The target is a glyoxalase-like domain-containing protein.

Target sequence: MTCFVSHTSVDCRNAYELSEFWRELLAYEMDVDDPNEPGHEECAIHDPQSGHVILFLEVPDAKAVKNRIHFDLRPRDGVTRDEEVQRVLTLGATQVEDCRGIHGTGTGWVVLADPEGNEFCILRSPHEVEAGGAEQADAGQGA

Starting minibinder sequence: QRPLTPREMAMLKMRFMAAVRSLVAGRDEDQARADLRSVRAEPRSFNAGKLYARLRPFAERVSPEALAIYDEYQ

All structures and changes in binding described here are predictions, not measurements.

The first design, Q1->R/M9->F, outperforms the starting sequence in silico and becomes the incumbent, the design on which further changes are made. In helix 1, binder M9 only grazes target E41 and E42, whereas F9 rests against E42. Nearby, binder K13 and M17 settle against target D34 and binder R54 gains a hydrogen bond to target H40, while binder M14 and L55 lose their packing. Position 1, in a loop, makes no lasting contact either way, so the ring is the likelier contributor, though neither change is tested alone.

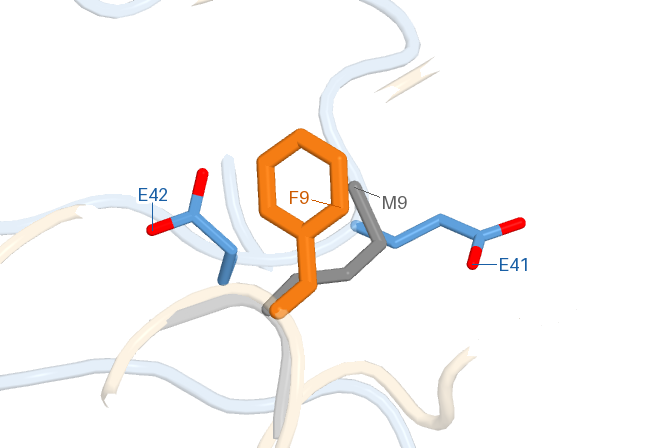
M9->F beside target E41 and E42, with the old side chain in gray, the new one in orange and target residues in blue. The close-ups each come from a single predicted structure, whose polar contacts are dashed; only those that persist from model to model count as bonds in the text.

With R54->K/F58->W, in helix 3, predicted binding is weaker, and the incumbent stays. Lysine keeps the salt bridges to target D34 and E42 and the hydrogen bond to H40, but lacks arginine's packing against that histidine. Tryptophan lies against target D33, as phenylalanine does. Either change could be responsible.

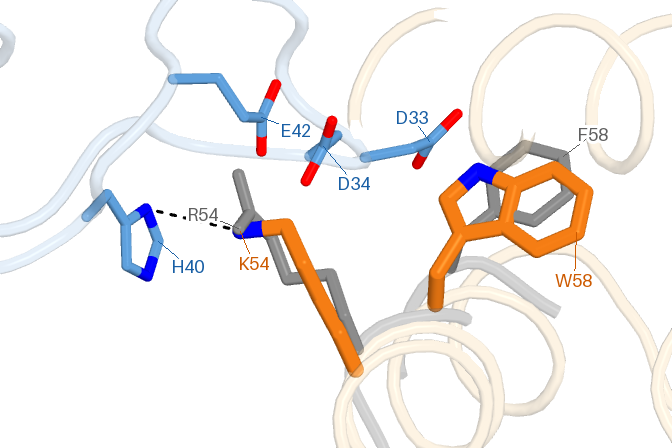
R54->K/F58->W with target D33, D34, H40 and E42.

R21->P, in helix 1, is predicted to be severely damaging and is dropped. The salt bridges to target D31 and D33 disappear, as does the hydrogen bond from binder R54 to target H40. Proline lacks a backbone amide hydrogen, so it may also disturb the helix.

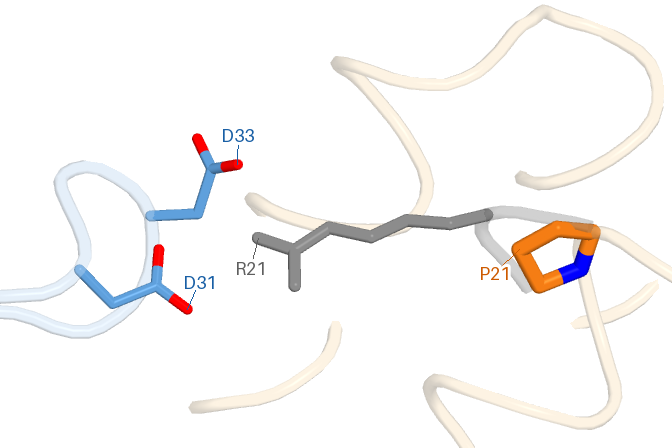
R21->P with target D31 and D33.

M17->Q/R54->V leaves predicted binding essentially unchanged and is not kept. Valine gives up arginine's links to target D34, H40 and E42, merely brushing D34. In helix 1, glutamine replaces methionine's packing against D34 with a hydrogen bond, and binder R61 gains one to the backbone of target D33. These gains may offset the loss.

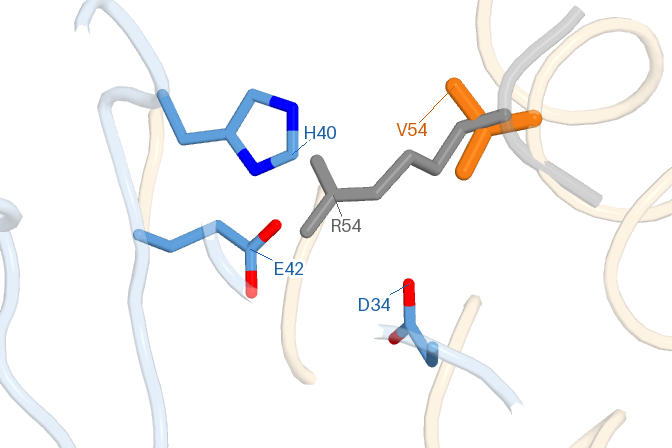
R54->V with target D34, H40 and E42.

K13->L/M14->D, in helix 1, scores far below the incumbent. This design cannot be placed reliably on the target, so its contacts are unknown. Leucine cannot form lysine's salt bridges to target D34 and E42, and aspartate adds negative charge where methionine skims target H7 and L55. Either could be costly against so acidic a site.

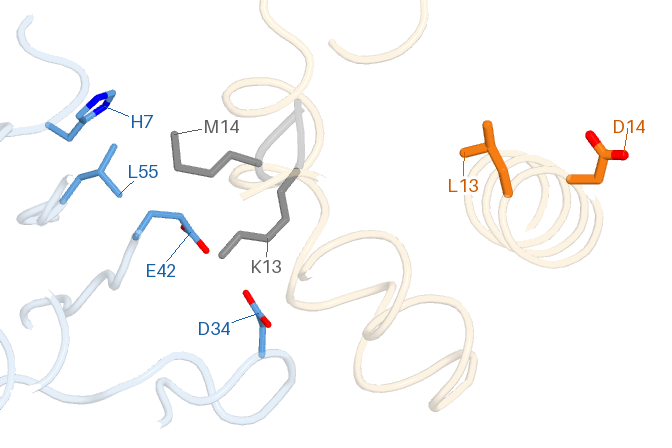
K13->L/M14->D laid onto the incumbent's pose, with target H7, D34, E42 and L55.

With M17->K, predicted binding is much stronger, and this design becomes the incumbent. Lysine's hydrocarbon stem preserves methionine's packing against target D34, while its charged tip adds salt bridges to D31 and D34. Binder R61 also gains a hydrogen bond to the backbone of target D33. The new charge pairing appears to outweigh the loss of binder R54's bridge to D34.

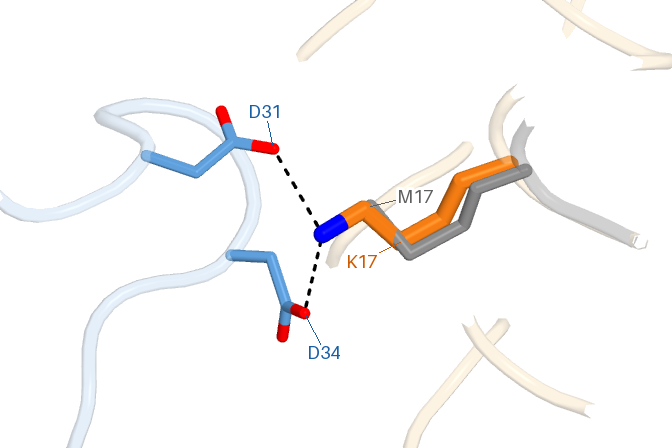
M17->K with target D31 and D34.

P43->M, in helix 2, is predicted to be advantageous and is carried forward. Neither residue holds a contact with the target, but binder R54 recovers its salt bridge to target D34. The effect is presumably indirect, perhaps because replacing proline steadies the helix.

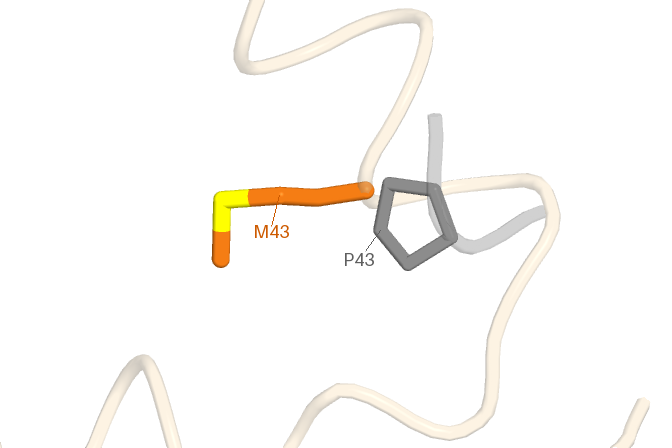
P43->M, with no target residue near enough to draw.

A10->M, in helix 1, is predicted to be tolerated, with no clear gain, so alanine stays. Alanine touches target E42 and L55, and methionine extends that reach to C43, A44 and L57, while binder M11 loses contact with target H7. A larger contact surface does not necessarily make a better design.

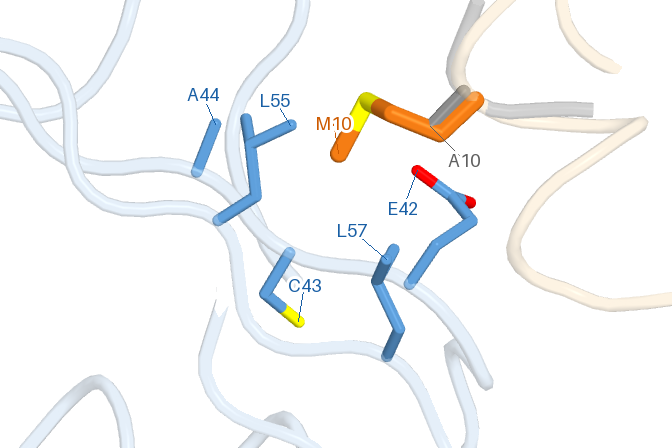
A10->M with target E42, C43, A44, L55 and L57.

M14->S/F58->R greatly underperforms the incumbent in silico. Serine loses methionine's light touch on target H7 and L55, while arginine stays against target D33 and adds a hydrogen bond to its backbone. Elsewhere, binder R21 loses its salt bridges to target D31 and D33, and binder M11 leaves H7. The new arginine may compete with R21, but the effects of the changes cannot be separated.

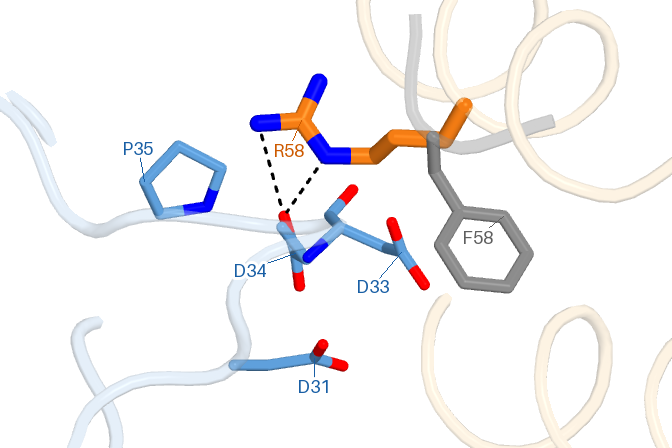
F58->R with target D31, D33, D34 and P35.

Predicted binding is reduced by P6->D, and proline is retained. Near the start of helix 1, the proline ring sits against target E41, L57 and E58. Aspartate keeps only the E41 contact and brings like charges together, so lost packing and repulsion probably both contribute.

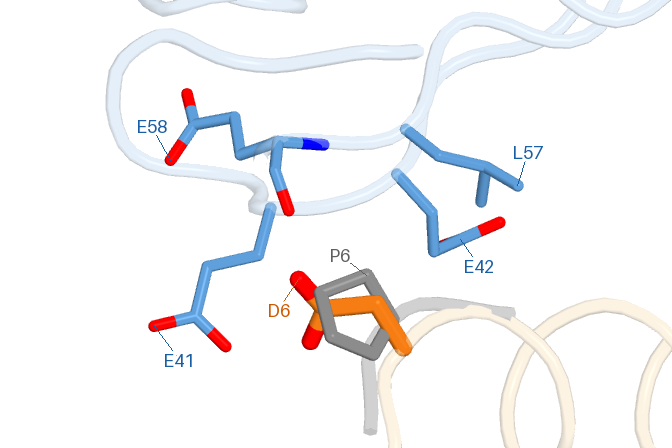
P6->D with target E41, E42, L57 and E58.

A10->K scores far below the incumbent. Lysine keeps alanine's contacts with target E42 and L55 and reaches L57, but forms no salt bridge. Binder M11 loses target H7, although that also happens with the tolerated methionine. A likelier cause is the cost of placing an unpaired charge against leucines.

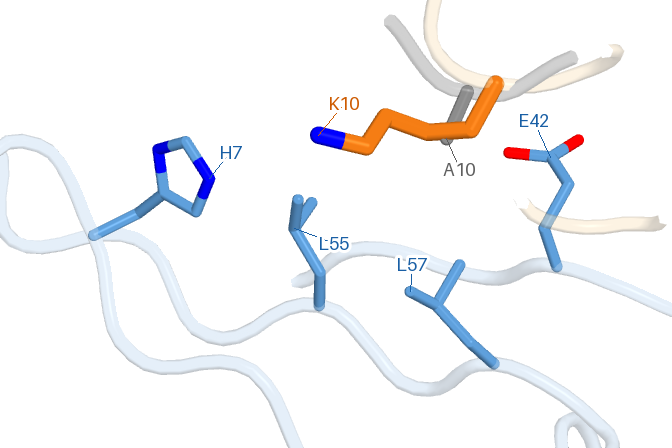
A10->K with target H7, E42, L55 and L57.

R21->M underperforms in silico and is set aside. Methionine suits a helix but finds no stable partner on the target, leaving the bridges to D31 and D33 unreplaced, and binder M11 again loses target H7. This suggests that arginine's charged end matters apart from any effect on the helix.

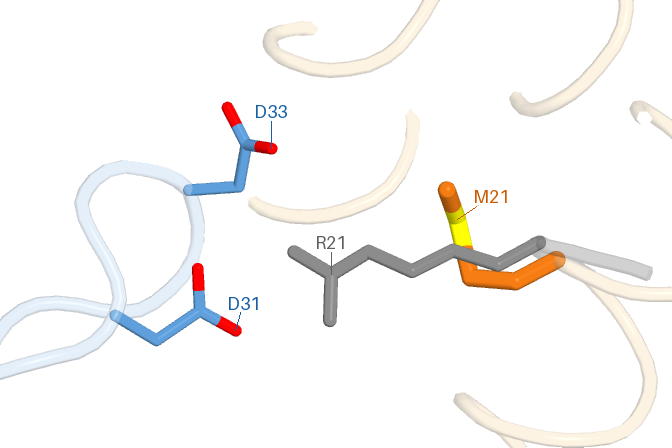
R21->M with target D31 and D33.

With K13->R, predicted binding is much weaker, so lysine remains. Arginine still bridges target D34 and E42, but lysine's packing against D34 is lost, and binder F58 now touches that residue. The broader guanidinium group may fit poorly here, though these modest shifts do not explain so large a drop.

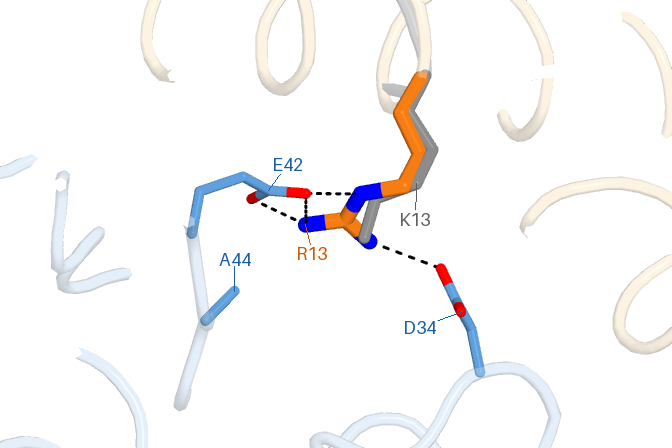
K13->R with target D34, E42 and A44.

F9->Y/R54->E is predicted to be highly damaging and is discarded. Tyrosine lies against target E42 just as phenylalanine does. Glutamate loses arginine's contacts with target H40 and puts a negative charge beside D34 and E42, its former salt-bridge partners. Repulsion is the plausible cause, although the charge reversal is not tested alone.

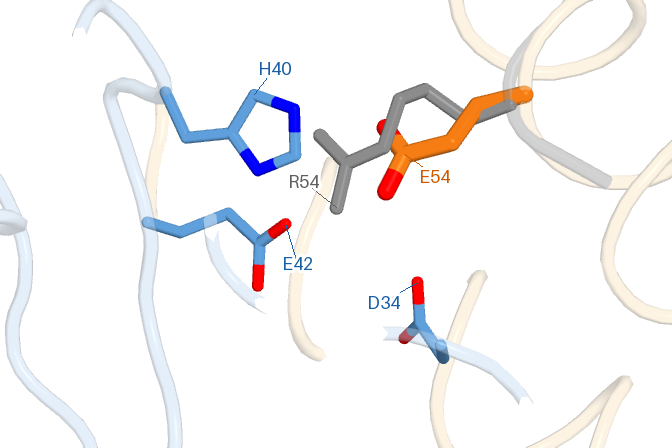
R54->E with target D34, H40 and E42.

K17->S sharply reduces predicted binding and is not adopted. Short and uncharged, serine keeps neither the salt bridges to target D31 and D34 nor the packing against D34, which supports the view that these interactions underlie lysine's benefit.

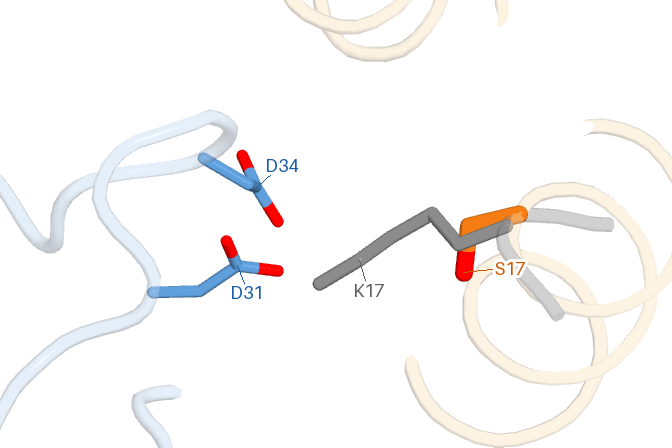
K17->S with target D31 and D34.

K17->R scores below the incumbent. Arginine makes the same bridges to target D31 and D34 and also leans on D34, so the contacts do not explain the difference. As at binder position 13, conserving the charge is not enough to match lysine.

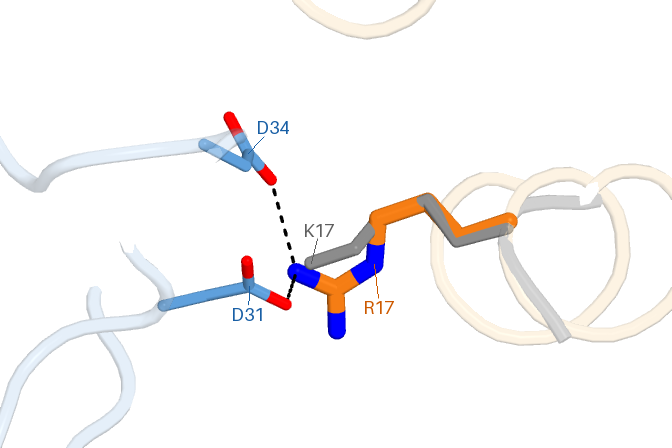
K17->R with target D31 and D34.

For A10->Y/K17->N, predicted binding is weaker than the incumbent's. Tyrosine touches target E42 and L55, as alanine does, while binder M11 loses target H7. Asparagine forfeits lysine's salt bridges and scarcely reaches target D34. Lost charge fits the other results at position 17, but tyrosine's share is unknown.

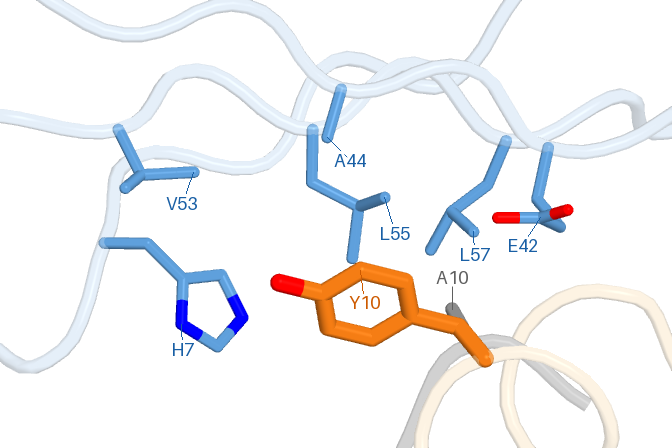
A10->Y with target H7, E42, A44, V53, L55 and L57.

P6->V/R21->Y underperforms the incumbent in silico. Valine keeps proline's contacts with target E41 and L57 and trades E58 for E42. Tyrosine offers hydrogen bonds to target D31 and D33 in place of salt bridges. A neutral donor may serve these carboxylates less well, though valine could also contribute.

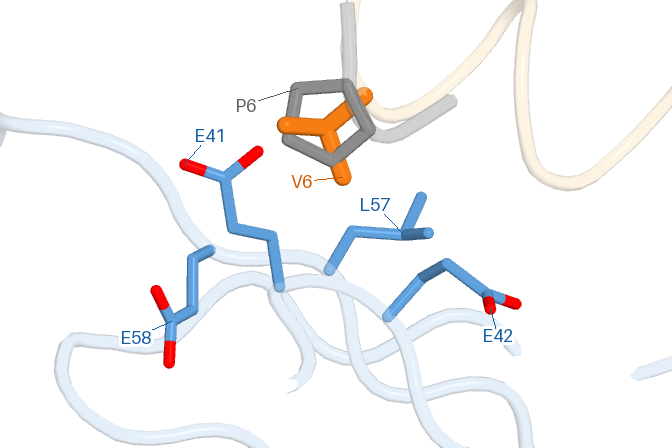
P6->V with target E41, E42, L57 and E58.

Y52->R, in helix 3, leaves predicted binding about the same, and the incumbent stands. Neither side chain engages the target in a sustained way, suggesting that extra positive charge does little without an acidic partner in reach.

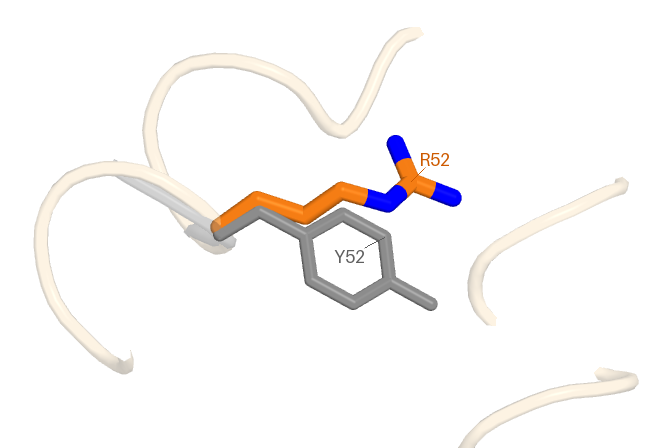
Y52->R, with no target residue near enough to draw.

The best design overall carries Q1->R/M9->F/M17->K/P43->M. Its predicted binding is much stronger than that of the starting design, and its interface is modelled with confidence.

Final sequence: RRPLTPREFAMLKMRFKAAVRSLVAGRDEDQARADLRSVRAEMRSFNAGKLYARLRPFAERVSPEALAIYDEYQ

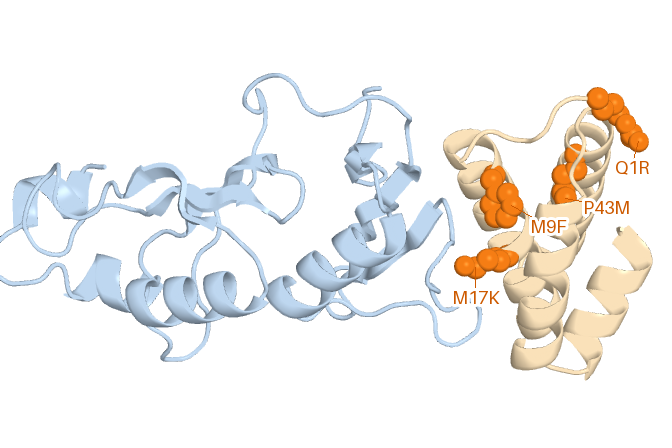
The final complex, with the target in pale blue, the binder in pale orange and the side chains that differ from the start as orange spheres.

Against this target, the predictions favor positive side chains placed directly opposite the acidic residues. Along binder helix 1, K13 pairs with target D34 and E42, K17 with D31 and D34, and R21 with D31 and D33. Lysine is preferred to arginine at 13 and 17, and no replacement tried matches arginine at 21. From helix 3, binder R54 engages target D34, H40 and E42, although valine there is tolerated alongside Q17. Binder F58, R61 and V62 gather around target D33.

Beside these charges, the predictions favor nonpolar packing from helix 1: P6 against target E41, L57 and E58, F9 against E42, and alanine or methionine at 10 against E42 and L55. Binder R7 and M11 complete this patch at target L57 and H7, respectively, and away from the interface methionine is preferred to proline at binder position 43. The changes to avoid are aspartate at 6, lysine at 10, and loss of the positive charge at 17 or 21, especially to serine at 17 or proline at 21. Leucine at 13, aspartate or serine at 14, glutamate at 54 and arginine at 58 are also suspect, though each is tested only together with another change.